Researcher: The target is cytokinin riboside 5'-monophosphate phosphoribohydrolase from Corynebacterium: MLECMKSVAVYCGSAFGLSPKYKEAAQTLGAELAARGITLVYGGGNVGLMGTVADAALEAGGEVTGVIPRQLVDREMAHPRLTRLEVVDTMAQRKTRMEQLSEAFICLPGGIGTLEEITEVLCMQQLGHIDSPVGLIDIDGFWSPFKDLLAQFAATGFIKQRYVDAIVLDEDPAAVLDKFAGWSPLGPKWAE

The starting design is an 87-residue minibinder: SRRIRRIAEELDEVIVGRFSKYMENYDREEFLQILEMAVKMVAREEDAARILRLFLREYFRKRGVEVDERDLEEMVDIAMRYFRRAQ

Predicted starting complex, target first:
């Protein structure tokens, strides 16, 4: 049961986006993780929603671990006040390390890099390599088109419905974290 | 950790003692946080040095303190001895 969850990976944009609600959601998520004693695991940068979620967690007294590829240190502006900063060689290593460090995965709004990151986690769930929940912070329906795309994959027989149904979708970060508490592993796709 | 904080405090004392002309009105807690990050990074030494240089340059810039580049590099060199110790 994830009531003892100790760490959550957060994927999000390196920009703020156009709605102030995106920044507000990042602030709420960071503070909520800290309040629950959950370590934030994220990309290590100090820009956009990345910096926002990290600052909120730190300001609320939480622990924050960043994983940053050396080639992105300047562009993402490595955060100077994290509890822990790990520097890796490549973006692929960042993804793998964040997965290893985390017991759950949450997306805030973001771009193609955010989508790529969460799609890898969903792949690993289906392969049985990750037995952890995924949540999408769906501000103003930001992630609903992605959930609809996954539903199409299930309806046409390319993925099993249980993997789509298990994704937690909510606008409220606290609600996403509450729903993780009841999470049960899905098992690999061939186990049925 | 307490050990990493203690190492950072030793480093702060060395840097303040050697570069006091830059430190009259410094924010000691913020500076200690930069030093803690520098000694606890999980990184190759050259990456840690580069990142510390960026943190220090930005720290002093925000305070309107112009640091001679040779002094900045010396601060980084001193800090790297503590980074090695913390590894």
């Amino acid at each position: 049961m994830l009531e003892c969850m100790k760490s959550v990976a957060v994927y999000c944009g390196s920009a703020f986006g156009l709605s102030p609600k995106y920044k507000e959601a990042a602030q709420t998520l960071g503070a909520e993780l800290a309040a629950r004693g959950i370590t934030l695991v994220y990309g290590g940068g100090n820009v956009g929603l990345m910096g926002t979620v990290a600052d909120a967690a730190l300001e609320a007294g939480g622990e924050v671990t960043g994983v940053i590829p050396r080639q992105l240190v300047d562009r993402e502006m490595a955060h100077p006040r994290l509890t822990r900063l790990e520097v890796v060689d490549t973006m692929a290593q960042r993804k793998t390390r964040m997965e290893q460090l985390s017991e759950a995965f949450i997306c805030l709004p973001g771009g193609i890099g955010t989508l790529e990151e969460i799609t890898e986690v969903l792949c690993m769930q289906q392969l049985g390599h990750i037995d952890s929940p995924v949540g999408l912070i769906d501000i103003d329906g930001f992630w609903s088109p992605f959930k609809d795309l996954l539903a199409q994959f299930a309806a046409t027989g390319f993925i099993k419905q249980r993997y789509v149904d298990a994704i937690v979708l909510d606008e409220d970060p606290a609600a996403v974290l509450d729903k993780f508490a009841g999470w049960s592993p899905l098992g690999p796709k061939w186990a049925e | 950790s307490r050990r990493i904080r203690r190492i950072a405090e030793e480093l702060d004392e060395v840097i303040v003692g050697r570069f006091s002309k830059y430190m009259e009105n410094y924010d000691r807690e913020e500076f200690l946080q930069i030093l803690e990050m520098a000694v606890k990074m999980v990184a190759r030494e050259e990456d840690a040095a580069r990142i510390l240089r960026l943190f220090l340059r930005e720290y002093f810039r925000k305070r309107g303190v112009e640091v001679d580049e040779r002094d900045l590099e010396e601060m980084v060199d001193i800090a790297m001895r503590y980074f090695r110790r913390a590894q």

Where do they meet?

Modeller: All structures and binding outcomes here are computational estimates, and none has been measured. The site covers a target helix bearing Arg70, Val73 and Asp74, a loop from Ala78 to Thr83, and a strand from Arg84 to Val87. The binder meets it with helices 2 and 3 and their connecting loop.

Researcher: What does p.Val42Ile do in that binder loop?

Modeller: Val42 forms backbone-to-backbone hydrogen bonds with target Leu85 and Val87 and rests against Glu86. The variant is expected to be a much weaker binder, with no reliable placement. The extra methyl group may hinder close backbone pairing.

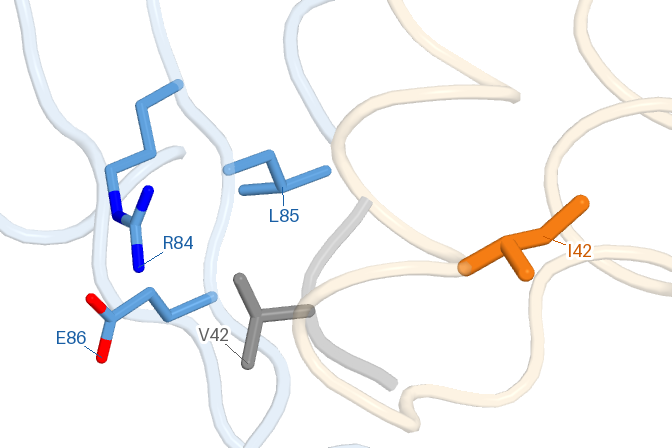
Binder p.Val42Ile is overlaid on the earlier pose, with the old side chain gray, the new one orange, and target Arg84, Leu85 and Glu86 blue. In every panel, a dashed line is a polar contact in that particular model; the text follows the consensus of the predictions, so the two can differ.

Researcher: And p.Arg44Trp, in the same loop?

Modeller: Arg44 lies near target Arg70, another positive charge. A much weaker binder is expected, and its position is uncertain. Removing repulsion doesn't explain that, though tryptophan may be too bulky or nonpolar here.

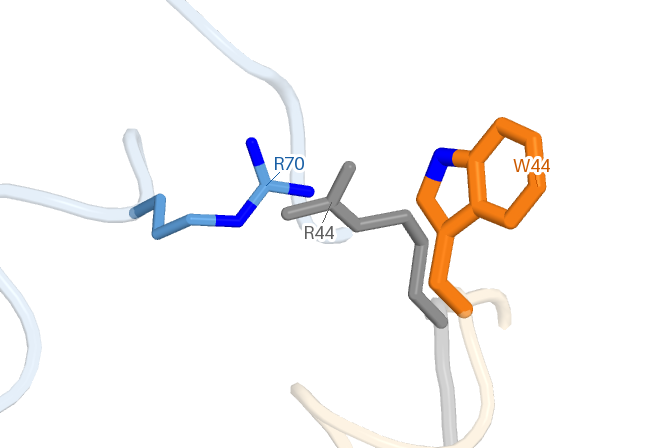
Binder p.Arg44Trp is shown with target Arg70.

Researcher: What about p.Lys40Tyr in helix 2?

Modeller: Lys40 hydrogen-bonds to the backbone of target Leu82 and Thr83 and leans on Thr83. This variant is expected to bind far more weakly and has no dependable pose. A rigid ring probably cannot reproduce lysine's flexible reach.

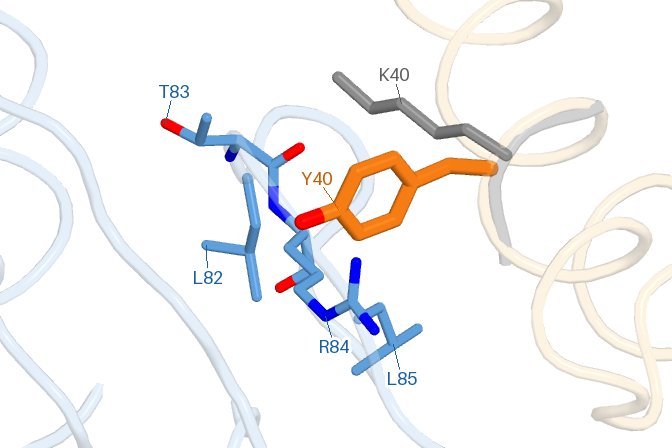
Binder p.Lys40Tyr is overlaid on the earlier pose beside target Leu82 through Leu85.

Researcher: How does p.Val42Trp fare?

Modeller: It replaces the valine paired with the target strand, and the expectation is a much weaker binder. No clear arrangement emerges. Both isoleucine and tryptophan are larger than valine, which suggests limited room.

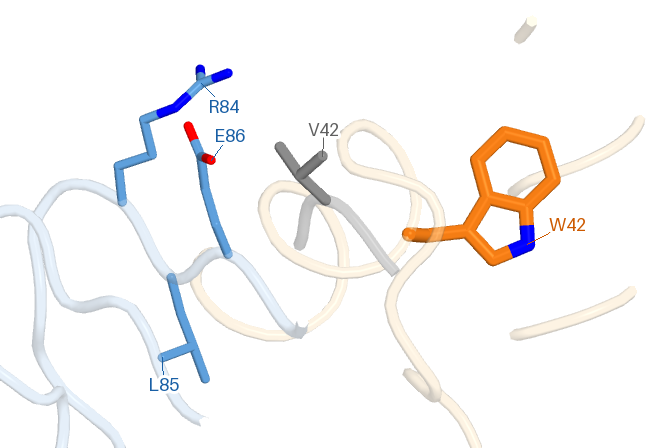
Binder p.Val42Trp is overlaid on the earlier pose beside target Arg84, Leu85 and Glu86.

Researcher: And p.Phe55Trp in helix 3?

Modeller: Phe55 sits against target Ala78, His79 and Pro80. The variant is expected to be a stronger binder and becomes the best design so far. Tryptophan keeps those contacts, reaches target Leu85 and hydrogen-bonds to Ala78's backbone. Its larger ring and NH donor may explain the gain, although binder Lys40 loses its bond to target Leu82.

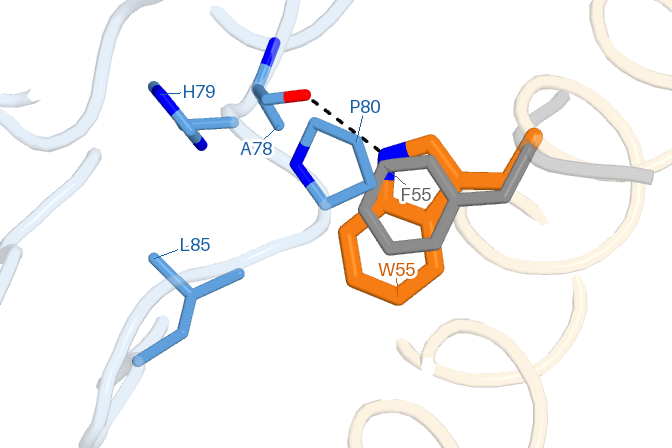
Binder p.Phe55Trp is shown with target Ala78, His79, Pro80 and Leu85.

Researcher: With Trp55 carried forward, what does p.Asp47Tyr do?

Modeller: Asp47, in helix 3, touches target Arg70 and Val87, forms a salt bridge with Arg70, and lies near the like-charged Asp89. Tyrosine is expected to give a much weaker binder, with no trustworthy pose. Either lost charge or added bulk could be responsible.

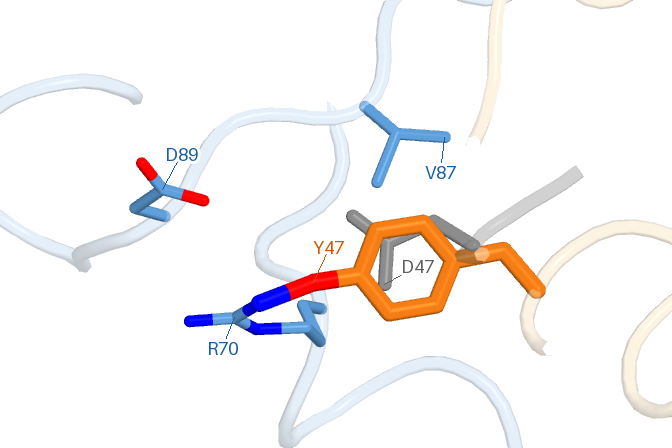
Binder p.Asp47Tyr is shown with target Arg70, Val87 and Asp89.

Researcher: What about p.Asp47Ala?

Modeller: This removes the same partner of target Arg70. Expected binding is far weaker, and the placement is unresolved. Since alanine is small, the missing salt bridge is a likelier explanation than crowding.

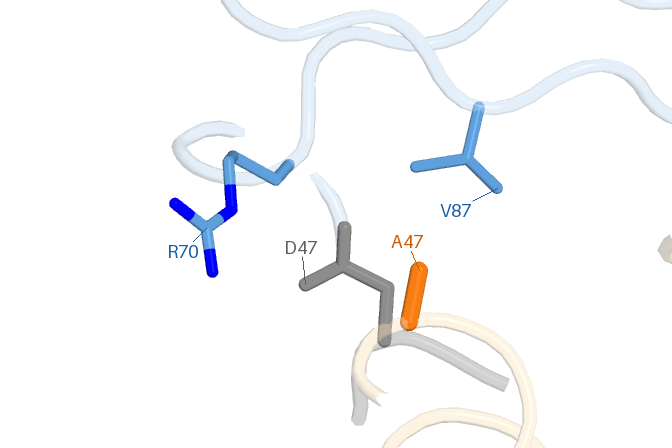
Binder p.Asp47Ala is overlaid on the earlier pose beside target Arg70 and Val87.

Researcher: And p.Asp47Lys?

Modeller: The negative charge facing target Arg70 becomes positive. A much weaker binder is expected, without a settled pose. Repulsion may contribute, but all three replacements share the loss of the carboxylate.

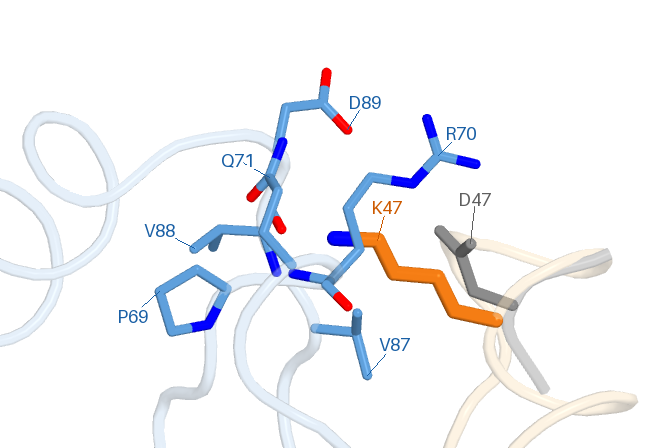
Binder p.Asp47Lys is overlaid on the earlier pose near target Arg70, Val87 and Asp89.

Researcher: What happens with p.Trp55Ile?

Modeller: Trp55 contacts target Ala78, His79, Pro80 and Leu85, with a hydrogen bond to Ala78's backbone. The variant is expected to be a far weaker binder and cannot be placed reliably. Isoleucine probably lacks the reach and broad face of either aromatic ring.

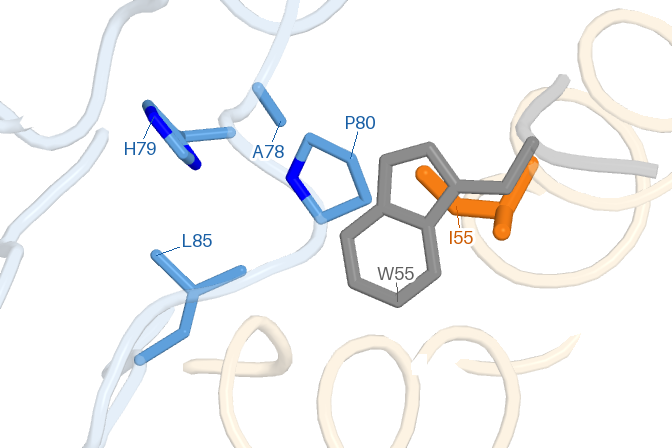
Binder p.Trp55Ile is overlaid on the earlier pose beside target Ala78, His79, Pro80 and Leu85.

Researcher: How about p.Ile51Tyr, also in helix 3?

Modeller: Ile51 rests on target Val73. The prediction is a much weaker binder with no convincing pose. Tyrosine may be too long and polar for this hydrophobic contact.

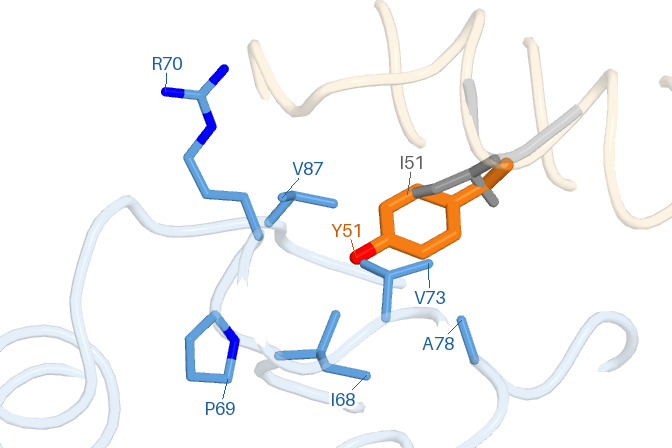
Binder p.Ile51Tyr is overlaid on the earlier pose near target Arg70, Val73, Ala78 and Val87.

Researcher: And p.Leu54Glu, a turn along?

Modeller: Leu54 only grazes target Val73 and Asp74. Glutamate is expected to make a far weaker binder, and its contacts are uncertain. A negative charge beside Asp74 is plausibly repulsive.

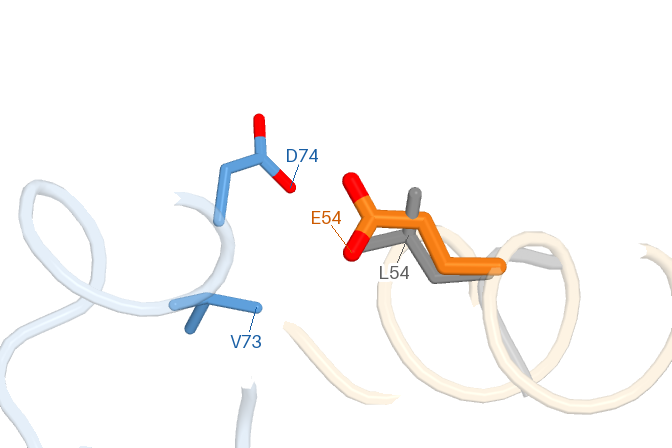
Binder p.Leu54Glu is overlaid on the earlier pose beside target Val73 and Asp74.

Researcher: What does p.Glu46Leu do?

Modeller: Glu46, in helix 3, has no consistent target contact. The variant is expected to be a much weaker binder, lacking a reliable pose. The contacts don't explain why.

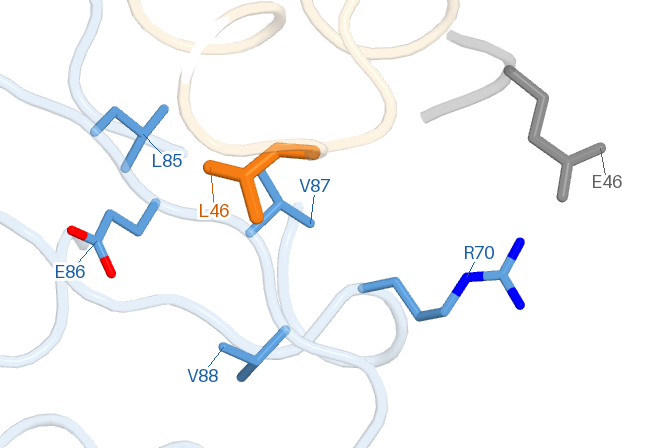
Binder p.Glu46Leu is overlaid on the earlier pose near target Arg70 and Leu85 through Val88.

Researcher: What about p.Gln33Ala in helix 2?

Modeller: Gln33 brushes target Pro80 and Arg81. A stronger binder is expected, so Ala33 joins Trp55 in the best design so far. Alanine keeps only a faint contact with Pro80. Trimming a flexible polar side chain may ease the fit, but no new contact accounts for the gain.

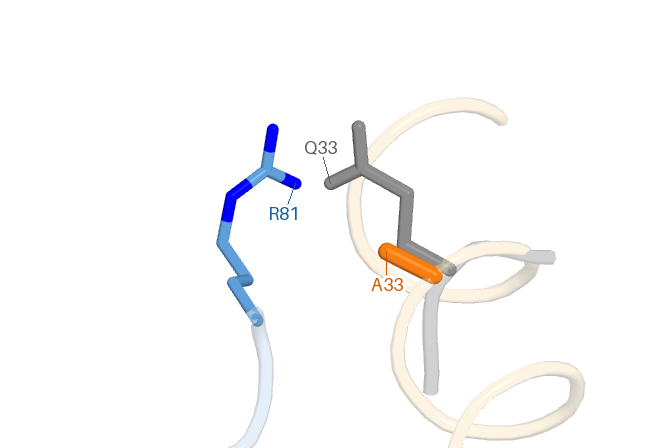
Binder p.Gln33Ala is shown with target Arg81.

Researcher: And p.Phe83Arg in helix 4?

Modeller: Binder Phe83 makes no lasting contact with the target. This variant is expected to be a stronger binder, and the change is carried forward. Arginine makes no lasting contact either, so the interface offers no explanation.

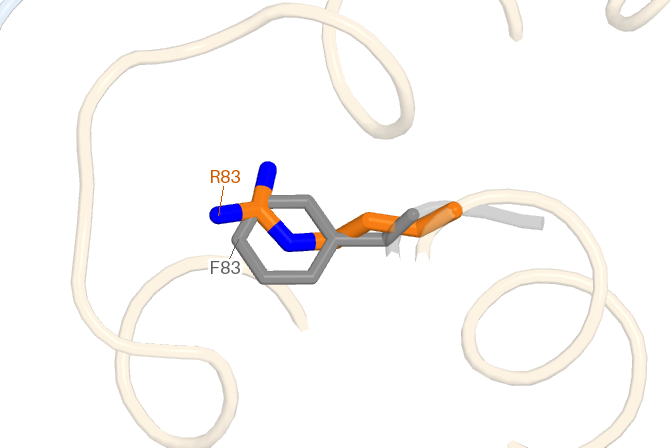
Binder p.Phe83Arg is shown with no target residue close enough to draw.

Researcher: How does p.Glu29Gln fare?

Modeller: Glu29, in helix 2, has no regular partner on the target. Expected binding is about the same as for the best design so far, so glutamate stays. Glutamine also finds no partner, suggesting this charge matters little.

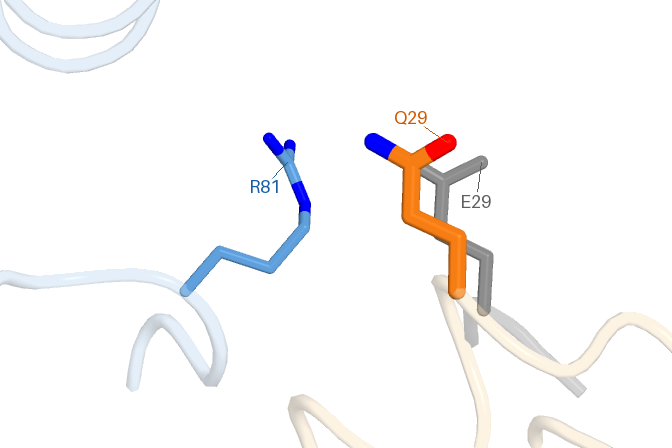
Binder p.Glu29Gln is shown with target Arg81.

Researcher: What does p.Trp55Phe do in this background?

Modeller: Trp55 now touches target Ala78, Pro80 and Leu85 and still bonds to Ala78's backbone. The variant is expected to be a comparable binder, so Trp55 stays. Phenylalanine contacts Ala78, His79 and Pro80 without that bond. Aromatic packing therefore seems the main requirement, and tryptophan's earlier advantage may depend on the surrounding sequence.

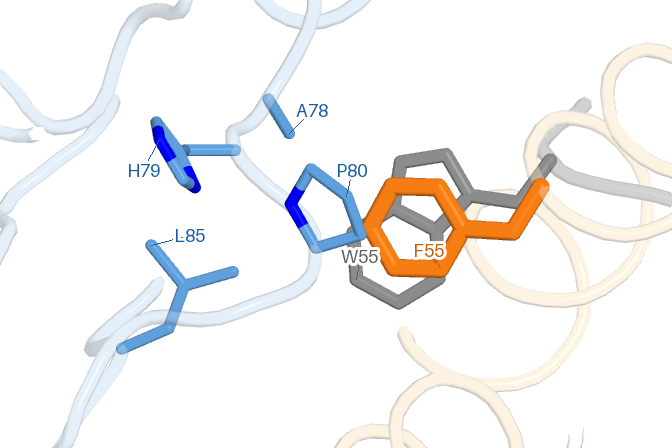
Binder p.Trp55Phe is shown with target Ala78, His79, Pro80 and Leu85.

Researcher: And p.Ala43Ile in the connecting loop?

Modeller: Ala43 lies against target Val87. A much weaker binder is expected, with no well-defined placement. A branched side chain may push the loop away from the target strand.

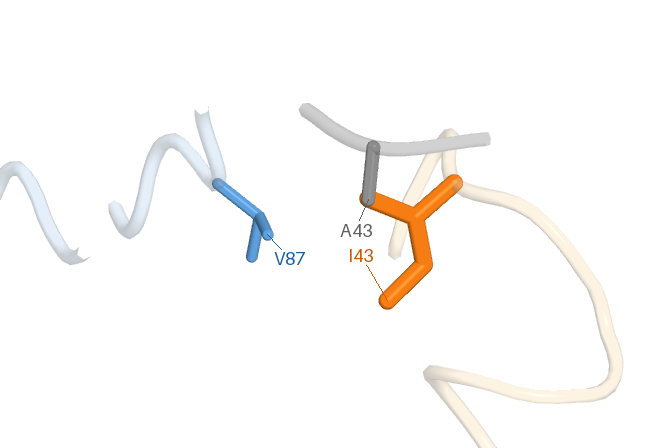
Binder p.Ala43Ile is shown with target Val87.

Researcher: Which design is best overall?

Modeller: The one combining p.Gln33Ala, p.Phe55Trp and p.Phe83Arg. It is expected to be a much stronger binder than the starting design, and its interface is predicted with confidence. Its sequence is: SRRIRRIAEELDEVIVGRFSKYMENYDREEFLAILEMAVKMVAREEDAARILRLWLREYFRKRGVEVDERDLEEMVDIAMRYRRRAQ

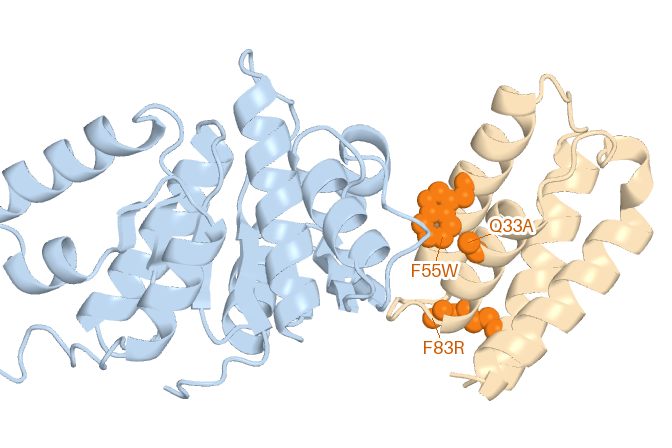
The whole final complex shows the target in pale blue and the binder in pale orange, with side chains that differ from the start as orange spheres.

Researcher: What does this target want from a binder?

Modeller: The predictions favor a loop lying close along the target strand, with compact Val42 pairing its backbone with target Leu85 and Val87, and small Ala43 beside it. In helix 3, they favor acidic Asp47 facing target Arg70, aliphatic Ile51 against target Val73 and Val87, and an aromatic residue at 55 over target Ala78 and Pro80.

Binder Lys40 bonds to the backbone of target Thr83, and binder Arg44 forms a salt bridge with target Asp89 in the final model, which may explain why both fare better than aromatic replacements. Binder Met37 and Met41 cover target Leu85, and binder Arg50 pairs with target Asp74, though no variant tests those three.

Outside the main interface, the predictions prefer binder Ala33 and Arg83 for unclear reasons. They argue against adding bulk at binder positions 42, 43 or 51, removing the acid at 47 or the ring at 55, and placing glutamate at 54 or leucine at 46.